Nanobody variants against a bacterial DUF4160 protein

The target is a bacterial DUF4160 domain-containing protein: MPIISMFYGILIRMFFYDTDKHNVPHIHAEFQGDVGVYSIPDGELLAGKLPPKKQKMVVAWIAIHEDELLADWNLAANGKKPFTIRGLDQ

The starting nanobody, numbered sequentially rather than by an antibody scheme, is: QVQLQESGGGLVQPGGSLRLSCAASGFALGNYFMSWVRQAPGEGREWVSSISRKGSRKYYADSVKGRFTIARDNVKNTLYLLMDSLKSDDTAVYYCARGFPDFGSDSWGQGTQVTVSS

A model of the two together, with the target as the first chain:
Amino acid sequence: MPIISMFYGILIRMFFYDTDKHNVPHIHAEFQGDVGVYSIPDGELLAGKLPPKKQKMVVAWIAIHEDELLADWNLAANGKKPFTIRGLDQ
Amino acid sequence: QVQLQESGGGLVQPGGSLRLSCAASGFALGNYFMSWVRQAPGEGREWVSSISRKGSRKYYADSVKGRFTIARDNVKNTLYLLMDSLKSDDTAVYYCARGFPDFGSDSWGQGTQVTVSS
């Protein structure tokens, strides 16, 4: 699962060869062993959890980059590697 | 205690319609992303549909898109699945789930049987 961004200790991952045929665009955010799964572009928590402060950062980052994330999702859904996206600290 | 109770299943003819309900207790439905999944005999669970907390976004598996409608009534604490144009392939036990089940949802109902006779 490729890393598409990182910031403030958070790793953002997106599958690009996903055998799970869900029509819910999403990313995985990982912080110190915790994993949250968030929808794009709305930033809804689908599964797992992150510490509240880190979750706020992830939701804000999703809102900033929603167009890039949806473009990456389209690539990933077609079996292509998503591009990296700038982190909140860049 | 978190509890989910599905109802509204039954036996229908192909082309028929059903409305499934999921009554939630022990939590406020409006705080959660909610899903429907189904399990046919001898198969794994298949995601069917999901809905955002406020109902502003609705998601469907390709196999049901255009035929099924997910809805929620956060005041009545109830999730719905309106199923139209039913096919034999839709025969399954239908469950509602809190969250997105493939990522470790631990809150499931008992299920309601839907049987579409040929």

Every complex described here is a computed model, so all binding outcomes are predictions rather than measurements.

Q: In the binder's CDR2, S52 grazes target E44, while R57 rests on target P41 and forms a salt bridge with D42. What do S52Y and R57K do?

A: They are predicted to improve binding, and this variant becomes the working design. Y52 hydrogen-bonds to target S39 and D42 and lies against D42 and E44. K57 keeps the salt bridge but leaves P41, and binder D102 loses a hydrogen bond to target H22. The tyrosine's added contacts may outweigh these losses.

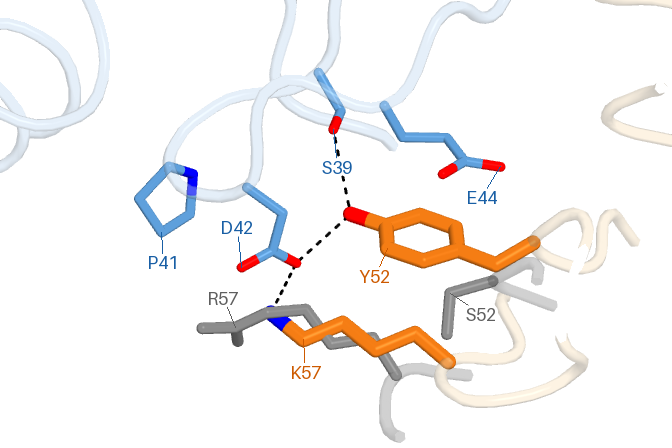
S52Y and R57K, with old side chains gray, new ones orange, and target S39, P41, D42 and E44 blue. Here and below, any dashes link polar atoms that lie close in one sampled model; some don't hold up in repeat predictions, and the text doesn't count them.

Q: F33 in CDR1 sits against target V24 and L46, while G99 and G104 in CDR3 brush target L46 and A47, respectively. How do F33Y, G99V and G104V fare?

A: The variant is predicted to bind far worse. It has no reliable modeled placement, so crowding by the larger side chains is only a guess.

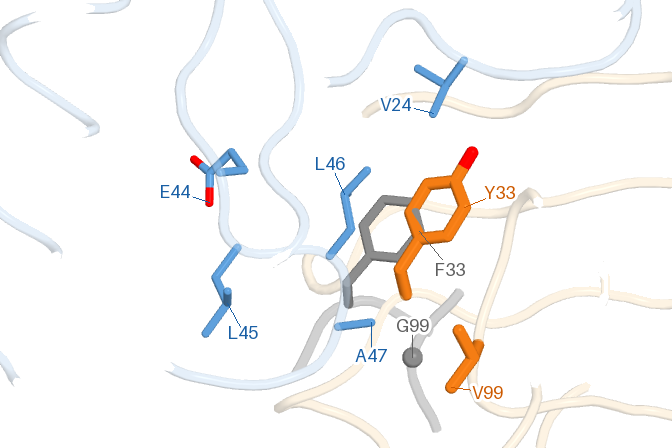
F33Y and G99V near target V24, L46 and A47.

Q: Binder Y52 contacts target S39, D42 and E44, whereas D106 in CDR3 has no consistent partner. What follows from Y52S with D106E?

A: Predicted binding is much worse, and no dependable complex emerges. Losing the tyrosine's contacts may contribute, but its effect cannot be separated from that of D106E.

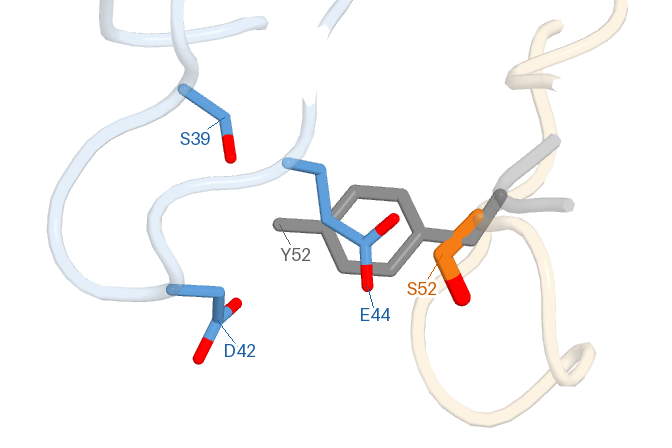
Y52S beside target S39, D42 and E44.

Q: Binder F33 and CDR3's F100 share target V24 and L46. F100 also meets target H22 and makes a backbone hydrogen bond with L46, while F103 lies on target H26 and H28. What about F33E, F100N and F103I?

A: These replacements are predicted to impair binding severely, leaving the placement uncertain. Polar side chains at 33 and 100 probably suit the hydrophobic V24 and L46 poorly.

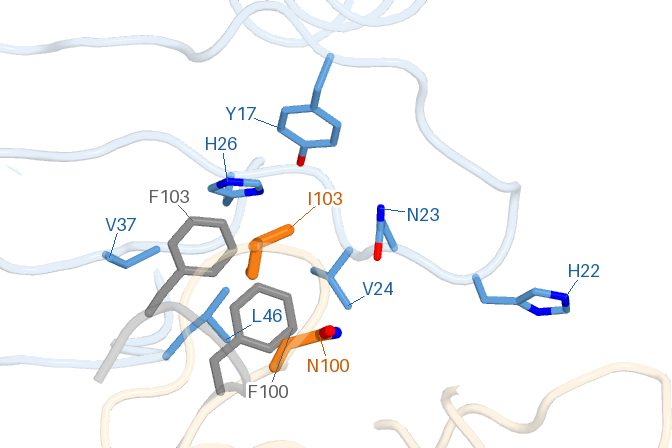
F100N and F103I near target H22, V24, H26 and L46.

Q: In CDR3, F100 covers target H22, V24 and L46, D102 lacks a stable contact, and F103 meets target H26 and H28. What happens with F100I, D102E and F103N?

A: This variant is predicted to bind better and becomes the working design. I100 preserves the packing and the backbone bond, while N103 has no lasting partner. E102 lies against target H22 and H26 and hydrogen-bonds to H26 and H28. Its longer reach may help, despite bringing its negative charge near target D20.

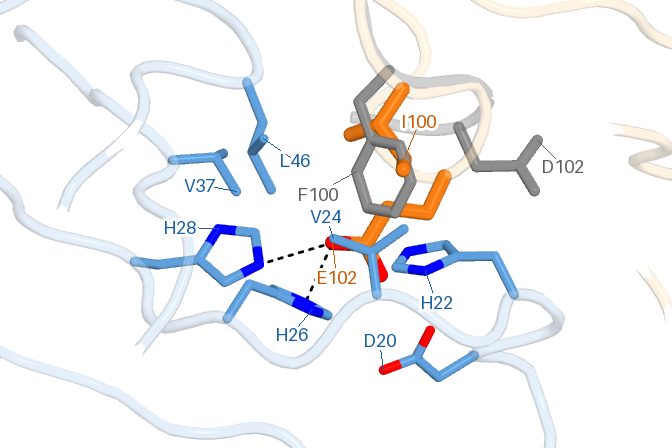
F100I and D102E among target D20, H22, V24, H26, H28 and L46.

Q: Binder Y52 hydrogen-bonds to target S39 and D42, and binder N103 is unengaged. How does Y52S with N103F compare?

A: Predicted binding is essentially unchanged, so the working design stays. S52 only skims target E44, but F103 settles against target H22, H26, V37 and L46. Binder K57 adds packing with D42, and E102 is no longer close to D20. These gains may offset the missing tyrosine.

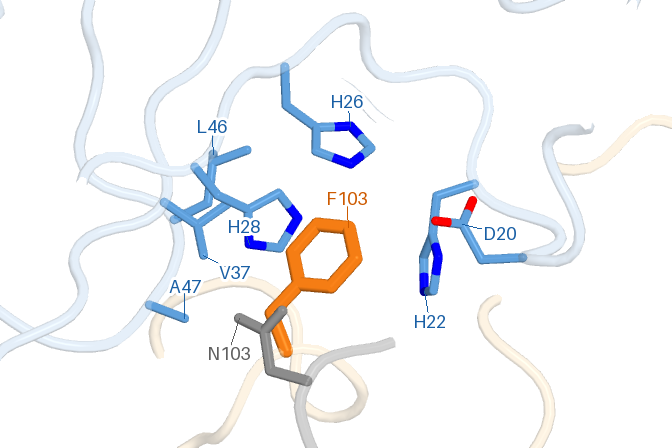
N103F near target H22, H26, V37 and L46.

Q: In CDR2, S50 has no regular target contact, and Y52 lies against target D42 and E44. What do S50L and Y52E bring?

A: They are predicted to impair binding greatly, with no trustworthy pose. Glutamate would plausibly be repelled by those two acidic residues, and leucine may not fit at 50.

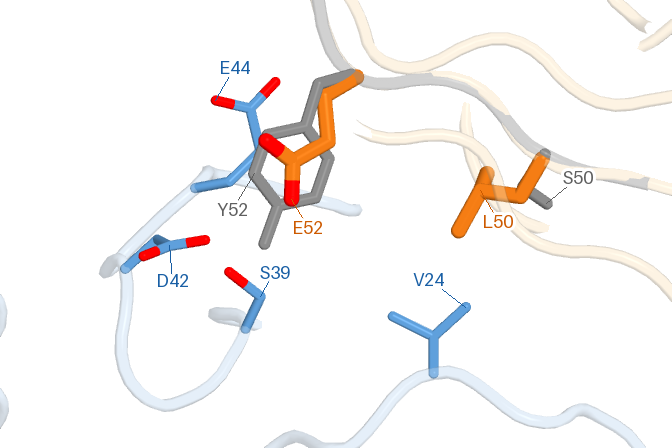
Y52E and S50L overlaid on the earlier pose, near target V24, D42 and E44.

Q: Binder Y52 bonds to target S39 and D42, and I100 nestles against target H22, V24 and L46. What is the effect of Y52N with I100H?

A: The variant is predicted to bind far worse, and its contacts are unresolved. The more polar histidine may be a poor match for V24 and L46.

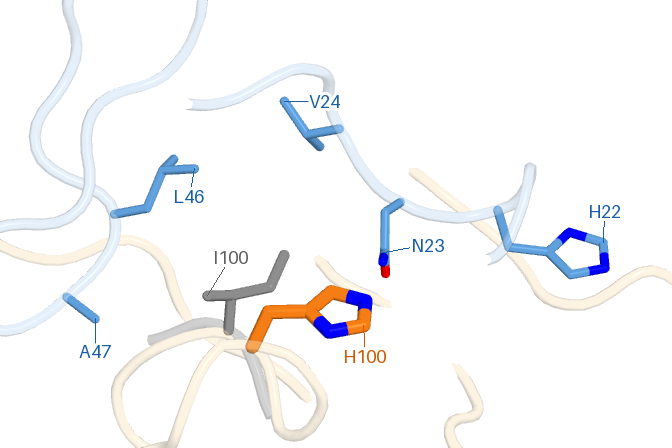
I100H beside target H22, V24 and L46.

Q: In CDR2, R53 holds target E44 through packing, a salt bridge and a backbone hydrogen bond, while K57 pairs with target D42. How do R53A and K57R fare?

A: The pair is predicted to impair binding. A53 retains only the backbone bond, whereas R57 keeps its salt bridge and adds packing on D42. The lost arginine contact with E44 is the likelier cause.

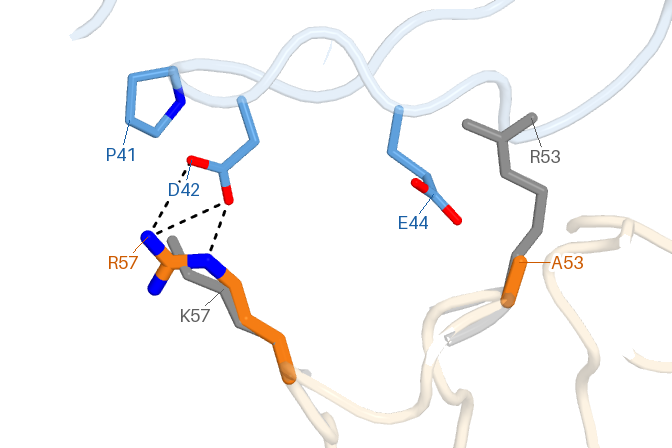
R53A and K57R with target P41, D42 and E44.

Q: Binder Y52 touches target S39, D42 and E44, and K57 forms a salt bridge with D42. What if Y52N and K57R come together?

A: The combination is predicted to bind better and becomes the working design. N52 hydrogen-bonds to D42, and R57 lies across target P41 and D42 with the salt bridge intact. Binder Y59 gains contact with target P25, and E102 no longer sits near D20. The smaller asparagine may leave room for arginine. Both replacements appear earlier in losing variants, so their companions seem to matter.

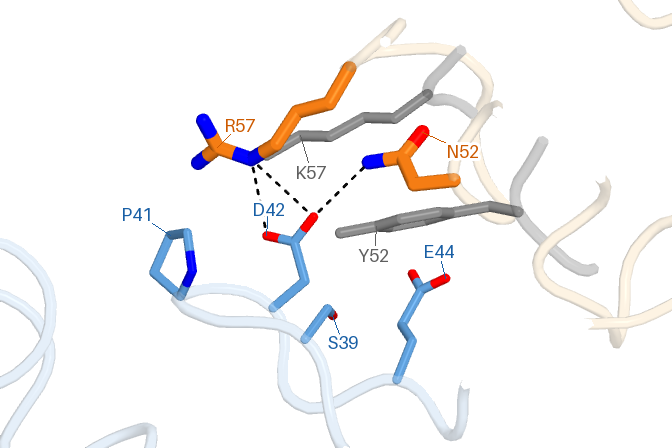
Y52N and K57R with target S39, P41, D42 and E44.

Q: Binder N52 hydrogen-bonds to target D42, while E102 now only grazes target K21. What comes of N52S and E102D?

A: Much worse binding is predicted, and the binder shifts. S52 rests on target E44 without the D42 bond, and D102 has no stable partner. Binder R53 loses its backbone bond to E44, and Y59 leaves P25. The N52 bond may help position CDR2, though the shorter acid at 102 could also matter.

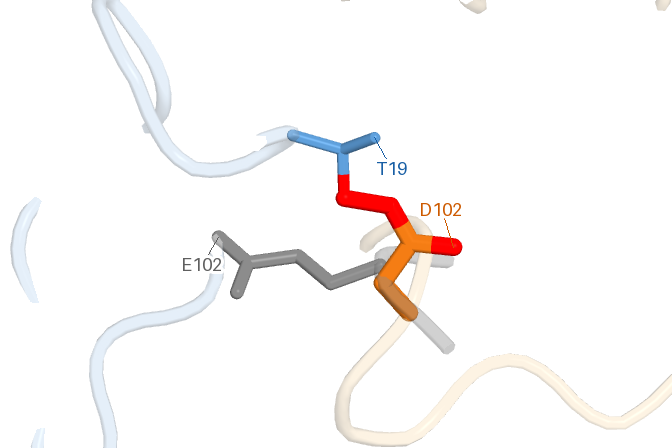
E102D near target T19, with the old binder overlaid on the new pose.

Q: Binder R53 pairs with target E44, G99 brushes target L45 and L46, and I100 meets target H22 and V24 while bonding to L46's backbone. What about R53N, G99L and I100Q?

A: The variant is predicted to bind far worse, in a different orientation. N53 now makes the backbone bond with L46 and rests on L46 and A47. L99 only skims target H26, H28 and V37, and Q100 just reaches H28. Removing both a salt bridge and a hydrophobic contact probably undoes the earlier arrangement.

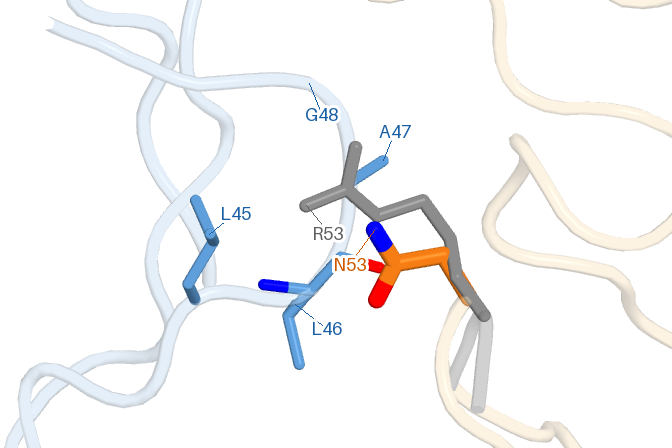
R53N near target L46 and A47, with the old binder overlaid on the new pose.

Q: Binder F33 spans target V24, E44 and L46, and I100 lies on target H22 and V24. How do F33I and I100V compare?

A: They are predicted to impair binding sharply. V100 keeps the packing and backbone bond and also rests against L46, but I33 reaches only L46. This suggests that position 33 needs the breadth of a ring as well as hydrophobicity.

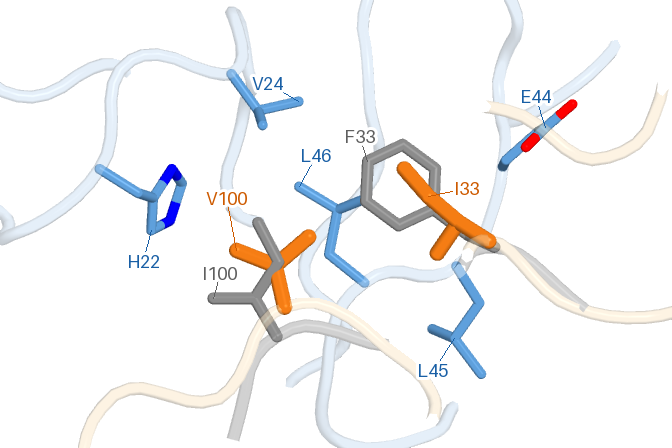
I100V and F33I with target H22, V24, E44 and L46.

Q: Y59 in CDR2 covers target V24 and P25, and binder I100 also touches V24. What do Y59V and I100Q do?

A: Predicted binding falls steeply, and no pose is convincing. A shorter side chain at 59 and a polar one at 100 probably weaken the packing around V24.

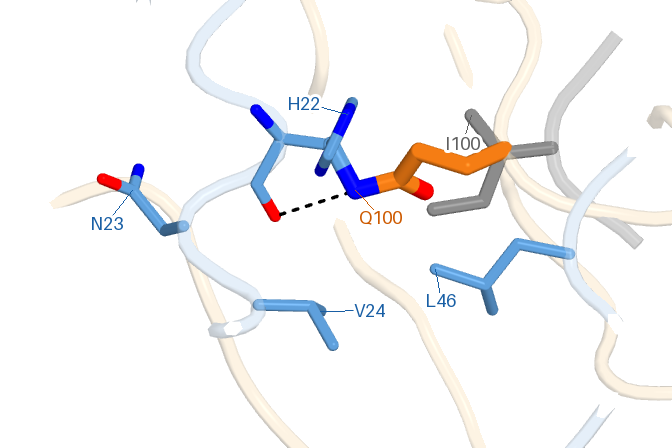
I100Q beside target H22, V24 and L46.

Q: Binder F33 contacts target V24, E44 and L46, S50 lightly touches V24, and R57 engages target P41 and D42. What follows from F33Y, S50T and R57N?

A: This variant is predicted to bind much worse and cannot be placed reliably. Asparagine cannot supply the salt bridge, and the added hydroxyl and methyl groups may crowd V24.

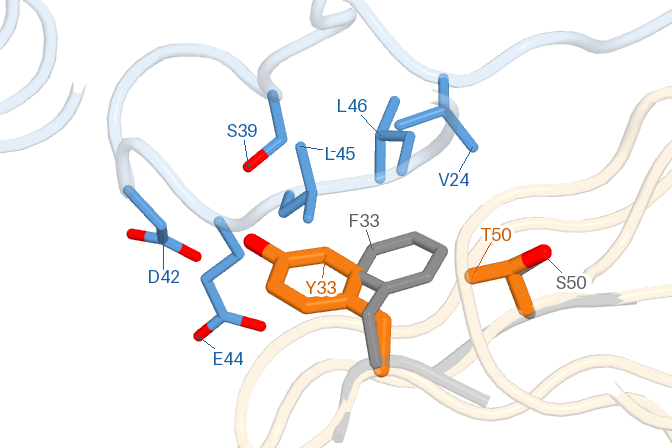
F33Y and S50T overlaid on the earlier pose, near target V24, E44 and L46.

Q: Binder R57 pairs with target D42, I100 meets target H22 and V24, and E102 grazes target K21. What happens with R57N, I100L and E102R?

A: A large loss of binding is predicted, with no clear pose. The missing charge at 57, leucine's different shape and a positive charge near K21 are all possible causes.

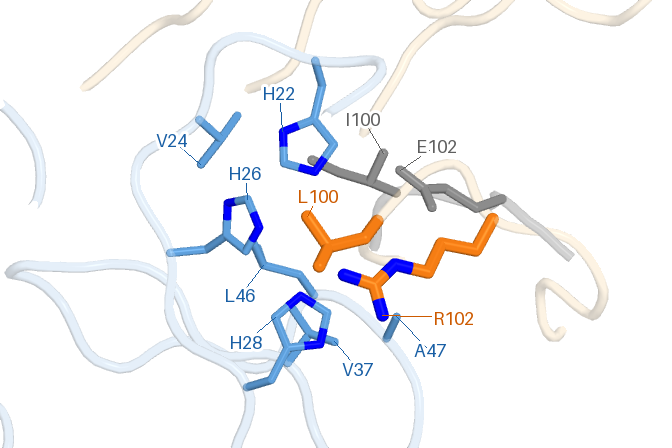
I100L and E102R overlaid on the earlier pose, near target H22, V24, H26 and L46.

Q: Binder F33 rests on target V24, E44 and L46, and Y59 on target V24 and P25. How do F33L and Y59L fare?

A: Together they are predicted to impair binding heavily. The modeled contacts are too uncertain to read, but leucines may fail to reproduce the broad, flat surfaces of the rings.

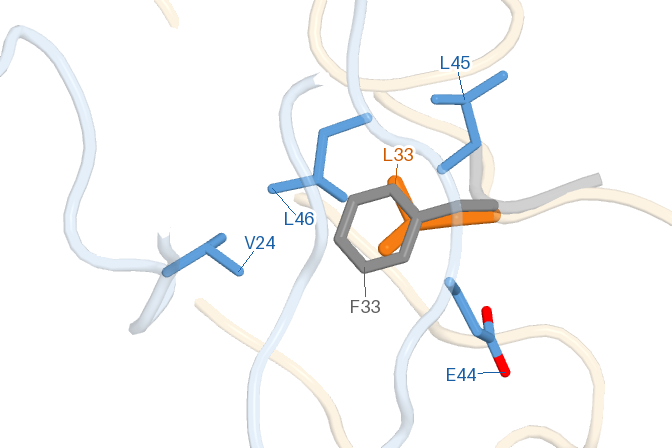
F33L overlaid on the earlier pose, near target V24, E44 and L46.

Q: Binder N52 bonds to target D42, and Y59 lies over target V24 and P25. What is the effect of N52Q with Y59T?

A: The variant is predicted to bind far worse, without a settled placement. Glutamine may be too long for the D42 bond, and threonine too small to cover V24 and P25.

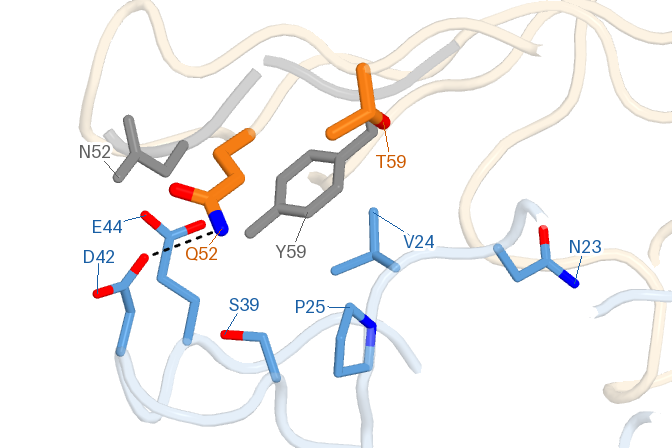
Y59T and N52Q with target V24, P25 and D42.

Q: Binder Y59 contacts target V24 and P25, and G99 just reaches target L45 and L46. What do Y59K and G99A bring?

A: They are predicted to impair binding strongly, and no reliable complex results. A flexible, charged lysine likely suits this nonpolar surface poorly, and there may be little room at 99.

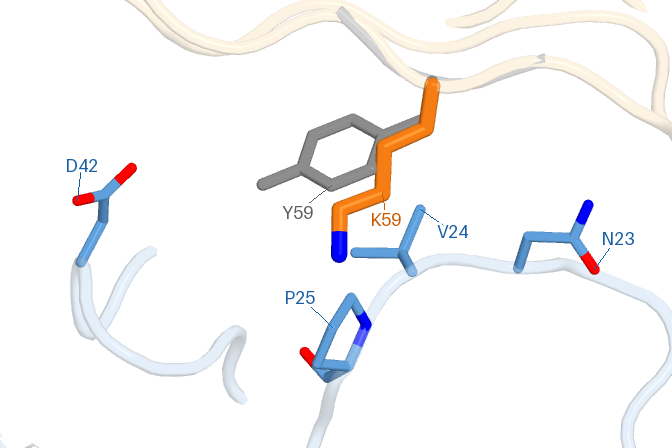
Y59K overlaid on the earlier pose, near target V24 and P25.

The best design overall carries S52N, F100I, D102E and F103N, with position 57 back to arginine, and is predicted to bind far better than the start through a confidently modeled interface: QVQLQESGGGLVQPGGSLRLSCAASGFALGNYFMSWVRQAPGEGREWVSSINRKGSRKYYADSVKGRFTIARDNVKNTLYLLMDSLKSDDTAVYYCARGIPENGSDSWGQGTQVTVSS

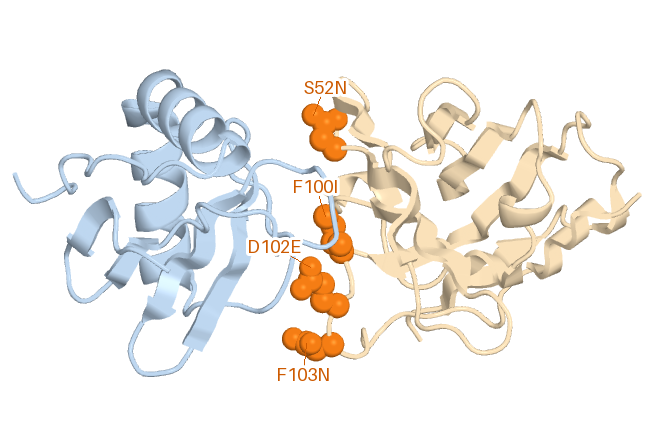
The final complex, with the target pale blue, the binder pale orange, and side chains that differ from the start as orange spheres.

The predictions favor hydrophobic cover for the target's loop residues V24, P25 and L46, supplied by binder F33, Y59 and I100. Phenylalanine also serves at 100, where the backbone hydrogen-bonds to L46. For the acidic target residues D42 and E44, they favor positive side chains at binder 57 and 53, with a neutral hydrogen-bond donor at 52, best seen as N52 between two arginines. In the framework, W47 lies against target H22 and N23, while D62 and the backbone of Y60 hydrogen-bond to N23, though no variant tests these positions. Glutamate at 102 accompanies the best designs, but its contacts vary too much to explain why.

The predictions disfavor replacing F33 or Y59, putting a polar residue at 100 or an acid at 52, removing the charge at 53 or 57, and enlarging S50 or G99. Because every variant combines replacements, these preferences are inferred from patterns across the series.